Interviewer: The target is a DC-UbP/UBTD2 N-terminal domain-containing protein from malvids: MGCSSSTAKAEGRKEKIRRPKSWKHPQPISRAELTQMREEFWDTAPHYGGKKEIWDALRAAAEEEDLSLAQTIIESAGVIVHNNDLTICYDEKGSKYELPKYVLRDPSNLIRTK

The starting design is a 63-residue minibinder: SEQEERDRRVAHQTRLATALLAEVRRRRAELGADSKGAVSERTFRFLLRLVPSRRAYIEARAQ

The two are predicted to dock like this:
């Protein structure tokens, strides 16, 4: 009975999502500047393809600090994670969704007073 | 079949989303919608759209 493996193991067998590795913006930026960059990405990316529902799920997951919650959001929407750091994902029809690091993790040189 | 597997996946996804929405509602009622411990407004609004959409899919498939 070596092939029976599917049951309740899904939680323990799926790879956990993570944020991208630490990255540094070419220049120090403020929180306000980072927020503007993120807003522009989320407003623009859906115009190039993909489904609104999947983009909405990805944004929700990207904005949640709790990785367990982000994981559940991703799974609930049927998002297929190619890179566990969420930079490359697919939907069930095979459409590709690429997320830049700046929507997934604050840069190491963020100006922290604001 | 491939369709049966997809239906099972959607049913599973729907159960996850429904449970998460219920938990989010619980947290918002206990902590207030704008508390630091509450789930983000974006996640809440996303789940409010997702759950009915998935239930409609399941109902359409059952016919």
């Amino acid at each position: 009975m070596g092939c029976s493996s599917s049951t309740a193991k899904a939680e323990g067998r799926k790879e956990k999502i993570r944020r991208p590795k630490s990255w540094k913006h070419p220049q120090p930026i403020s929180r306000a500047e980072l927020t503007q960059m993120r807003e522009e990405f989320w407003d623009t990316a859906p115009h190039y393809g993909g489904k609104k529902e999947i983009w909405d799920a990805l944004r929700a997951a990207a904005e949640e600090e709790d990785l367990s919650l982000a994981q559940t959001i991703i799974e609930s929407a049927g998002v297929i994670v190619h890179n566990n750091d969420l930079t490359i994902c697919y939907d069930e029809k095979g459409s590709k969704y690429e997320l830049p690091k700046y929507v997934l993790r604050d840069p190491s040189n963020l100006i922290r007073t604001k | 079949s491939e369709q049966e597997e997809r239906d099972r996946r959607v049913a599973h996804q729907t159960r996850l989303a429904t449970a998460l929405l219920a938990e989010v509602r619980r947290r918002r009622a206990e902590l207030g919608a704008d508390s630091k411990g509450a789930v983000s407004e974006r996640t809440f609004r996303f789940l409010l759209r997702l759950v009915p959409s998935r239930r409609a899919y399941i109902e359409a498939r059952a016919q």

What is the site like?

Designer: It is mostly helical. Target A57, A60, L69, I73 and A77 offer nonpolar surface, among acidic residues including E53, D56, E63, E64, D66 and E92. The binder meets it with two helices and their connecting loop. Each effect reflects how a model rates the predicted interface, so structures and outcomes alike are computed, not measured.

Interviewer: The starting design is our first incumbent. What does the binder edit L20→Y do?

Designer: L20, in helix 1, rests against target L69, T72 and I73. The edit brings a large predicted loss, with no reliable placement of the binder. Tyrosine is probably too bulky or polar for this patch.

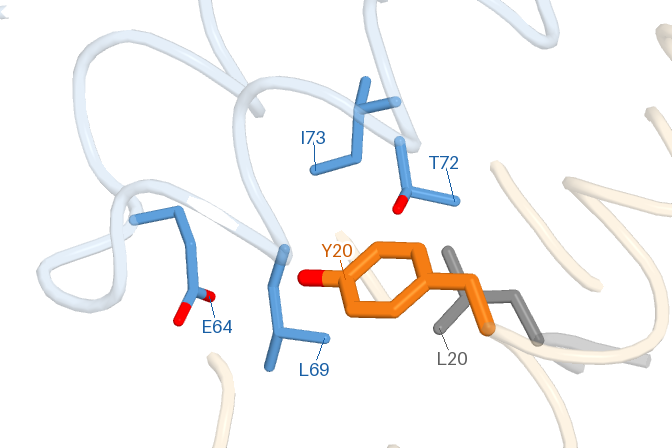
L20→Y beside target L69, T72 and I73, with the old side chain gray, the new one orange and target residues blue. Each close-up shows one of several predicted models, with close polar atoms joined by dashes; some don't hold up in repeat predictions, and the text doesn't count them.

Interviewer: What about V39→M, F46→W and L50→Y?

Designer: Loop residue V39 touches target L69. In helix 2, F46 covers target D56, A57 and I73, while L50 meets target E53 and S76. The variant scores below the incumbent. Those contacts persist, W46 reaches target A77, and Y50 hydrogen-bonds to the target's S76 backbone. However, binder R54 loses its hydrogen bond to the target's A77 backbone, perhaps displaced by the larger rings.

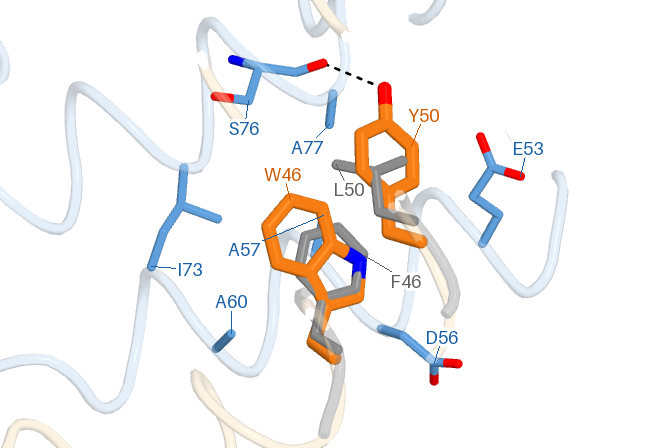
F46→W and L50→Y near target E53, D56, I73, S76 and A77.

Interviewer: And R9→N, S40→H and L50→H?

Designer: R9, in helix 1, forms a salt bridge with target E92, the loop's S40 hydrogen-bonds to target E64, and L50 lies against target E53 and S76. This step scores far below the incumbent. The pose is uncertain, possibly because three separate anchors change at once.

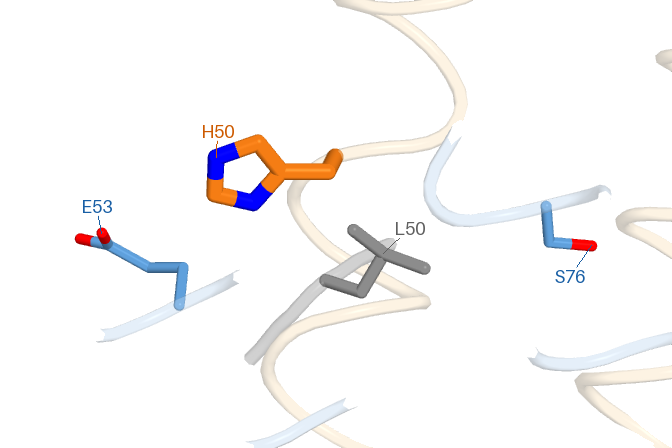
L50→H beside target E53 and S76.

Interviewer: How do V39→Q, S40→N and L50→K fare?

Designer: V39 and S40 hold the loop against target L69 and E64, and L50 contacts target E53 and S76. The predicted loss is large, and no dependable complex emerges. Lysine might seem suited to an acidic site, but making two nonpolar contacts polar may cost more than the charge returns.

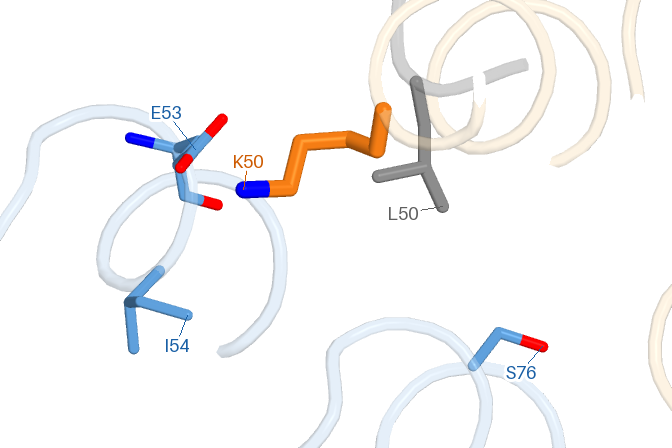
L50→K near target E53, I54 and S76.

Interviewer: What happens with Q13→D, L20→F and F46→I?

Designer: Q13, in helix 1, touches target S76 and hydrogen-bonds to target E92. L20 and F46 both lean on target I73. The result falls far below the incumbent, without a trustworthy pose. Aspartate could repel target E92, and the other edits may spoil the fit despite remaining hydrophobic.

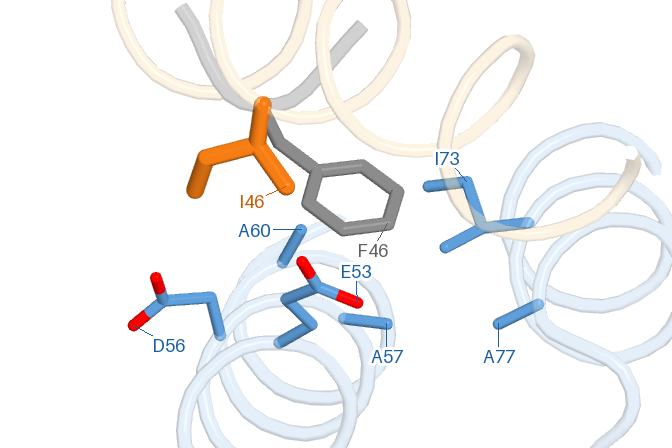
F46→I among target D56, A57, A60 and I73.

Interviewer: Take R6→N, V39→R and S53→N.

Designer: R6 in helix 1 and S53 in helix 2 only graze target E92 and E53, respectively, while V39 sits on target L69. This is a large predicted loss, and the binder's position is unresolved. A charged arginine against leucine is a plausible cause, though the step does not isolate it.

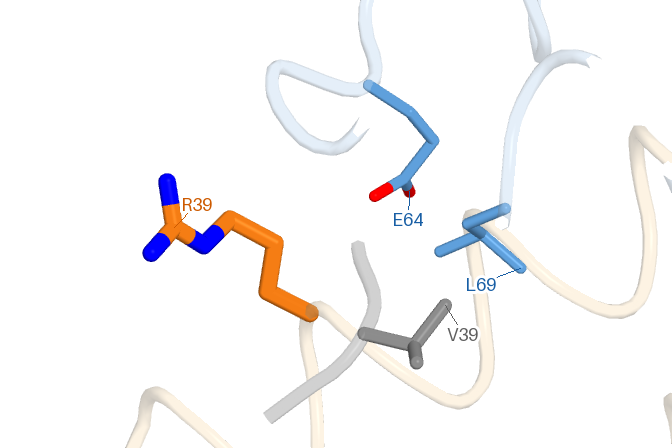
V39→R, overlaid on the incumbent's pose, near target E64 and L69.

Interviewer: What of L31→A, S35→G and R55→L?

Designer: These sit in helix 1, the loop and helix 2, and none touches the target consistently. The variant scores above the incumbent and replaces it. The new residues make no steady contact either, but binder F46 now reaches target A60. The contacts do not explain how that comes about.

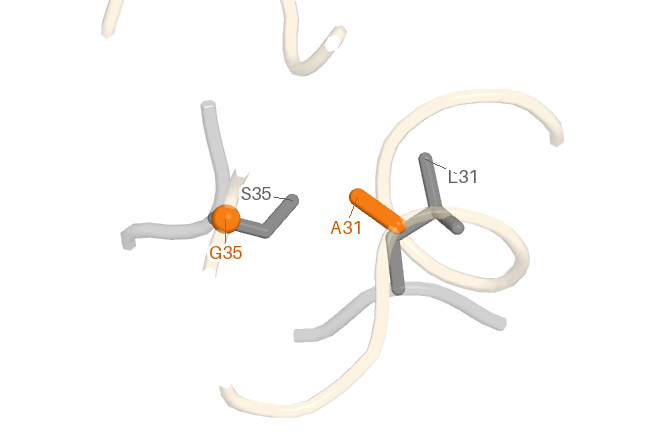
L31→A and S35→G, with no target residue close enough to draw.

Interviewer: From there, what do V24→S, R42→L and R54→Q do?

Designer: V24, in helix 1, brushes target L69. In helix 2, R42 lies along target R59, A60 and E63, forming a salt bridge with E63, and R54 pairs with target E53. The step gives a predicted loss. L42 still touches target R59 and E63, and Q54 hydrogen-bonds to the target's S76 backbone, but both salt bridges vanish. So does one between binder R27 and target D66. Those lost pairs probably outweigh any relief from repulsion by target R59.

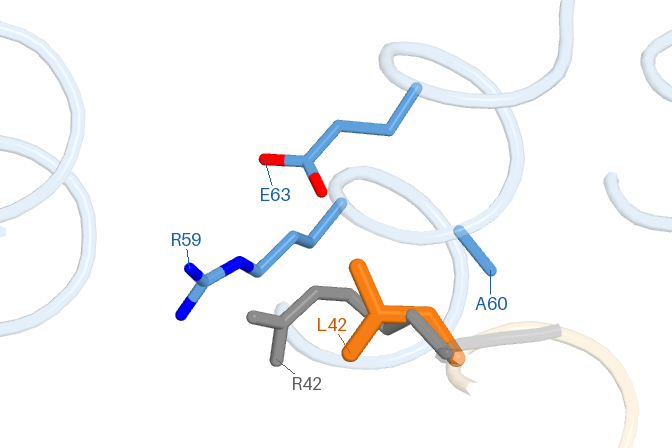
R42→L beside target R59, A60 and E63.

Interviewer: How about R27→K, T43→Y and L50→N?

Designer: R27, in helix 1, pairs with target D66. T43, in helix 2, hydrogen-bonds to target E64 and touches target I73, while L50 meets target E53. The variant scores far below the incumbent and cannot be placed reliably. Tyrosine may not fit where the small threonine serves both a polar and a nonpolar neighbor.

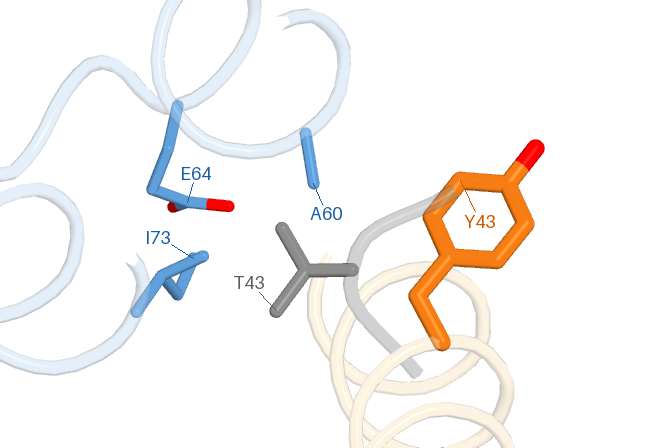
T43→Y, overlaid on the incumbent's pose, near target A60, E64 and I73.

Interviewer: And A17→G, L20→F and R42→G?

Designer: A17, in helix 1, skims target S76, L20 covers target L69, T72 and I73, and R42 bridges to target E63. A large predicted loss follows, with no settled pose. The glycines could loosen both helices. Every variant with an aromatic residue at binder position 20 also fares badly, suggesting limited room.

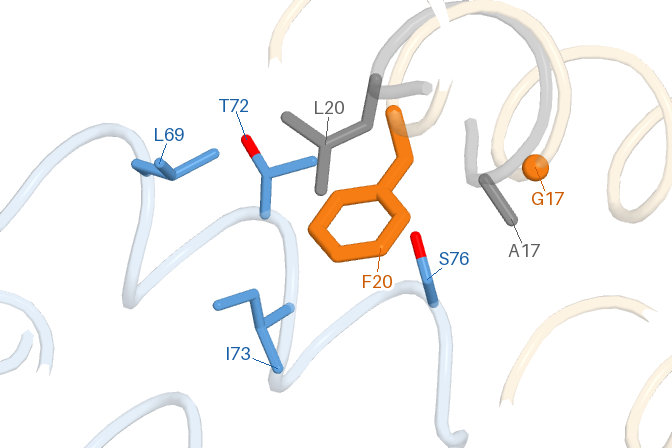
L20→F and A17→G near target L69, T72, I73 and S76.

Interviewer: What comes of A17→L, F46→W and R49→Y?

Designer: A17 lies close to target S76, F46 spans target D56, A57, A60 and I73, and R49, in helix 2, forms a salt bridge with target D56. This lands far below the incumbent, with the geometry in doubt. Tryptophan is compatible with a pose in the earlier step, so crowding at position 17 or removing R49's charge may add to the damage.

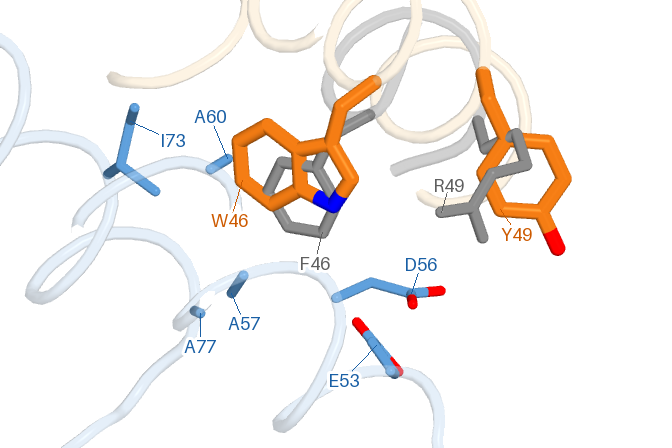
F46→W and R49→Y near target E53, D56, A57 and I73.

Interviewer: Consider L16→N, R42→H and L50→I.

Designer: L16, in helix 1, contacts target E75 and S76, R42 pairs with target E63, and L50 touches target E53. The predicted loss is again large, and no clear arrangement emerges. Histidine, shorter and mostly neutral, probably cannot replace arginine's salt bridge, and both leucine edits may disturb packing.

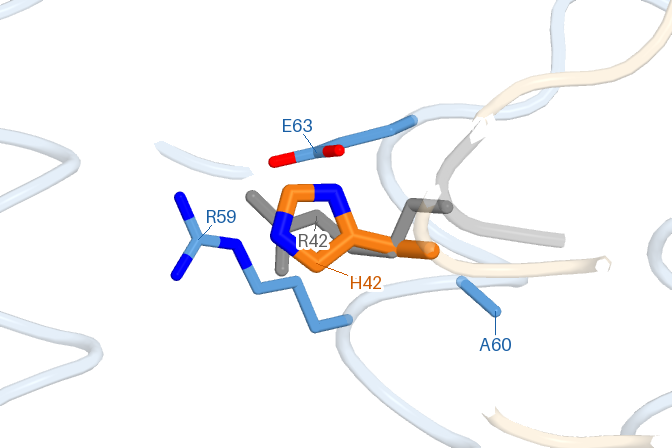
R42→H beside target R59, A60 and E63.

Interviewer: What does R54→K do alone?

Designer: R54 has a salt bridge with target E53. The edit yields a predicted gain and joins the incumbent. K54 merely brushes target S76 and A77, but binder Q13, T43 and L50 gain packing against target G78, E64 and S76, respectively. The slimmer lysine may let the rest of the interface settle closer.

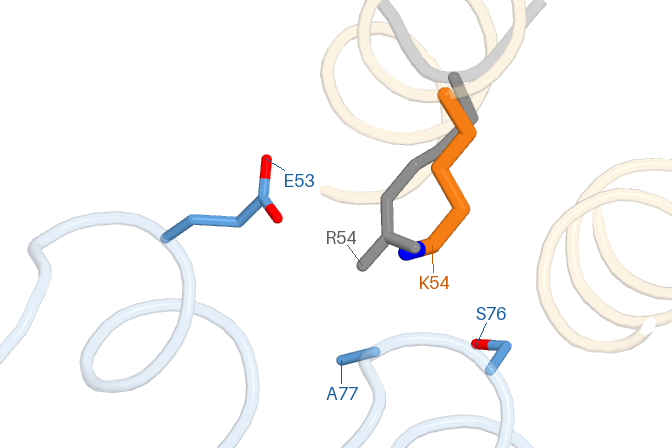
R54→K near target E53, S76 and A77.

Interviewer: And A31→L, V39→P and L48→E?

Designer: Only V39 has a steady partner, target L69. L48 is in helix 2, and A31→L restores the starting residue. This variant scores above the incumbent, so all three edits carry forward. P39 keeps the contact with target L69, while binder F46 loses target A60. The contacts do not explain the gain, although proline might stiffen the loop.

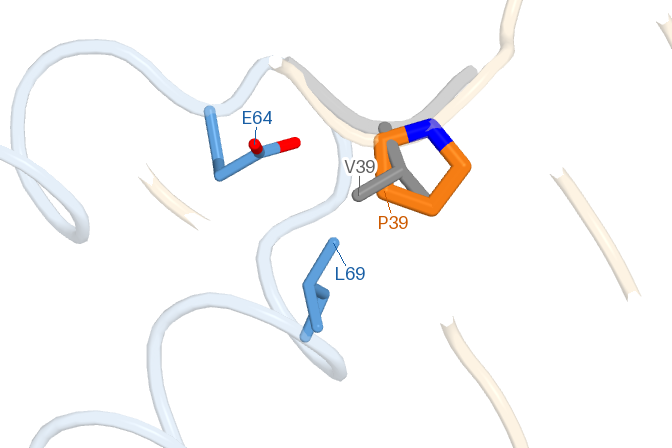
V39→P beside target E64 and L69.

Interviewer: How do L16→I, A17→V and E30→A compare?

Designer: All are in helix 1. L16 meets target E75 and S76, A17 just reaches target S76, and E30 has no regular partner. The step brings a large predicted loss and an unreliable pose. Adjacent beta-branched residues, whose side chains fork near the backbone, may weaken the helix or crowd the target.

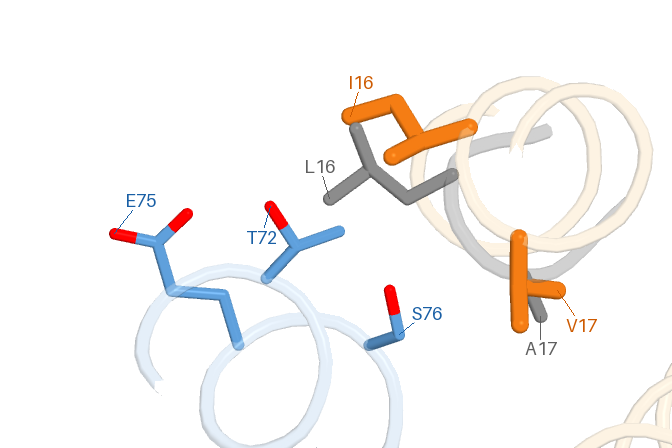
L16→I and A17→V near target T72, E75 and S76.

Interviewer: What about R6→H, Q13→L and S53→T?

Designer: R6 now forms a salt bridge with target E92, Q13 rests on target S76 and G78, and S53 grazes target E53. The variant scores below the incumbent. L13 keeps that packing, but H6 and T53 lack steady contacts. Binder L16 and L50 lose target E75 and S76, respectively. A new salt bridge from binder K54 to target E53 apparently does not compensate.

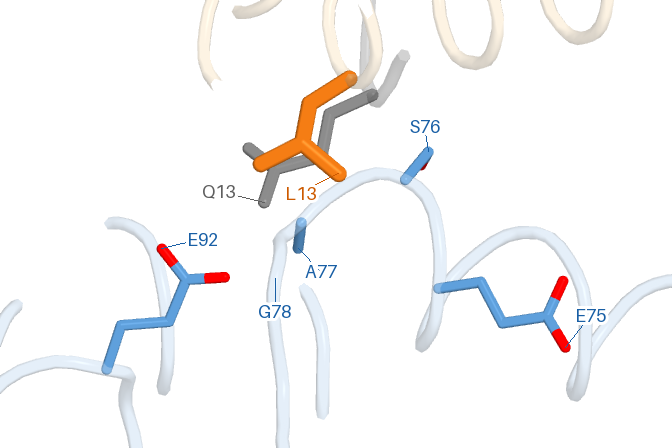
Q13→L near target S76, G78 and E92.

Interviewer: Which design ranks highest overall?

Designer: The one carrying S35→G, V39→P, L48→E, R54→K and R55→L. It scores far above the start, with a confidently predicted interface: SEQEERDRRVAHQTRLATALLAEVRRRRAELGADGKGAPSERTFRFLERLVPSKLAYIEARAQ

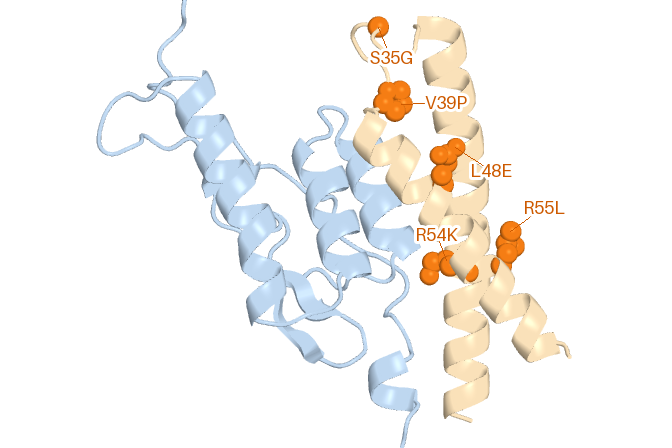
The whole final complex, with the target pale blue, the binder pale orange and side chains that differ from the start as orange spheres.

Interviewer: What does this target want from a binder?

Designer: The predictions favor a closely fitted nonpolar center, with binder L20 and F46 around target I73, and binder L16 and L50 beside target S76. Around it they favor arginines: binder R6 and R9 for target E92, R27 for target D66, R42 for target E63 and R49 for target D56. The binder's small, polar S40 and T43 hydrogen-bond to target E64, while proline or valine at 39 covers target L69. At binder position 54, lysine is preferred to arginine, and in the final model it hydrogen-bonds to the target's S76 backbone.

The predictions disfavor tyrosine at binder position 20. Less certainly, because those edits come in groups, they also argue against phenylalanine there, replacing the small A17, enlarging T43 or F46, putting polar residues at 39 or 50, and removing the arginines that meet the acidic rim.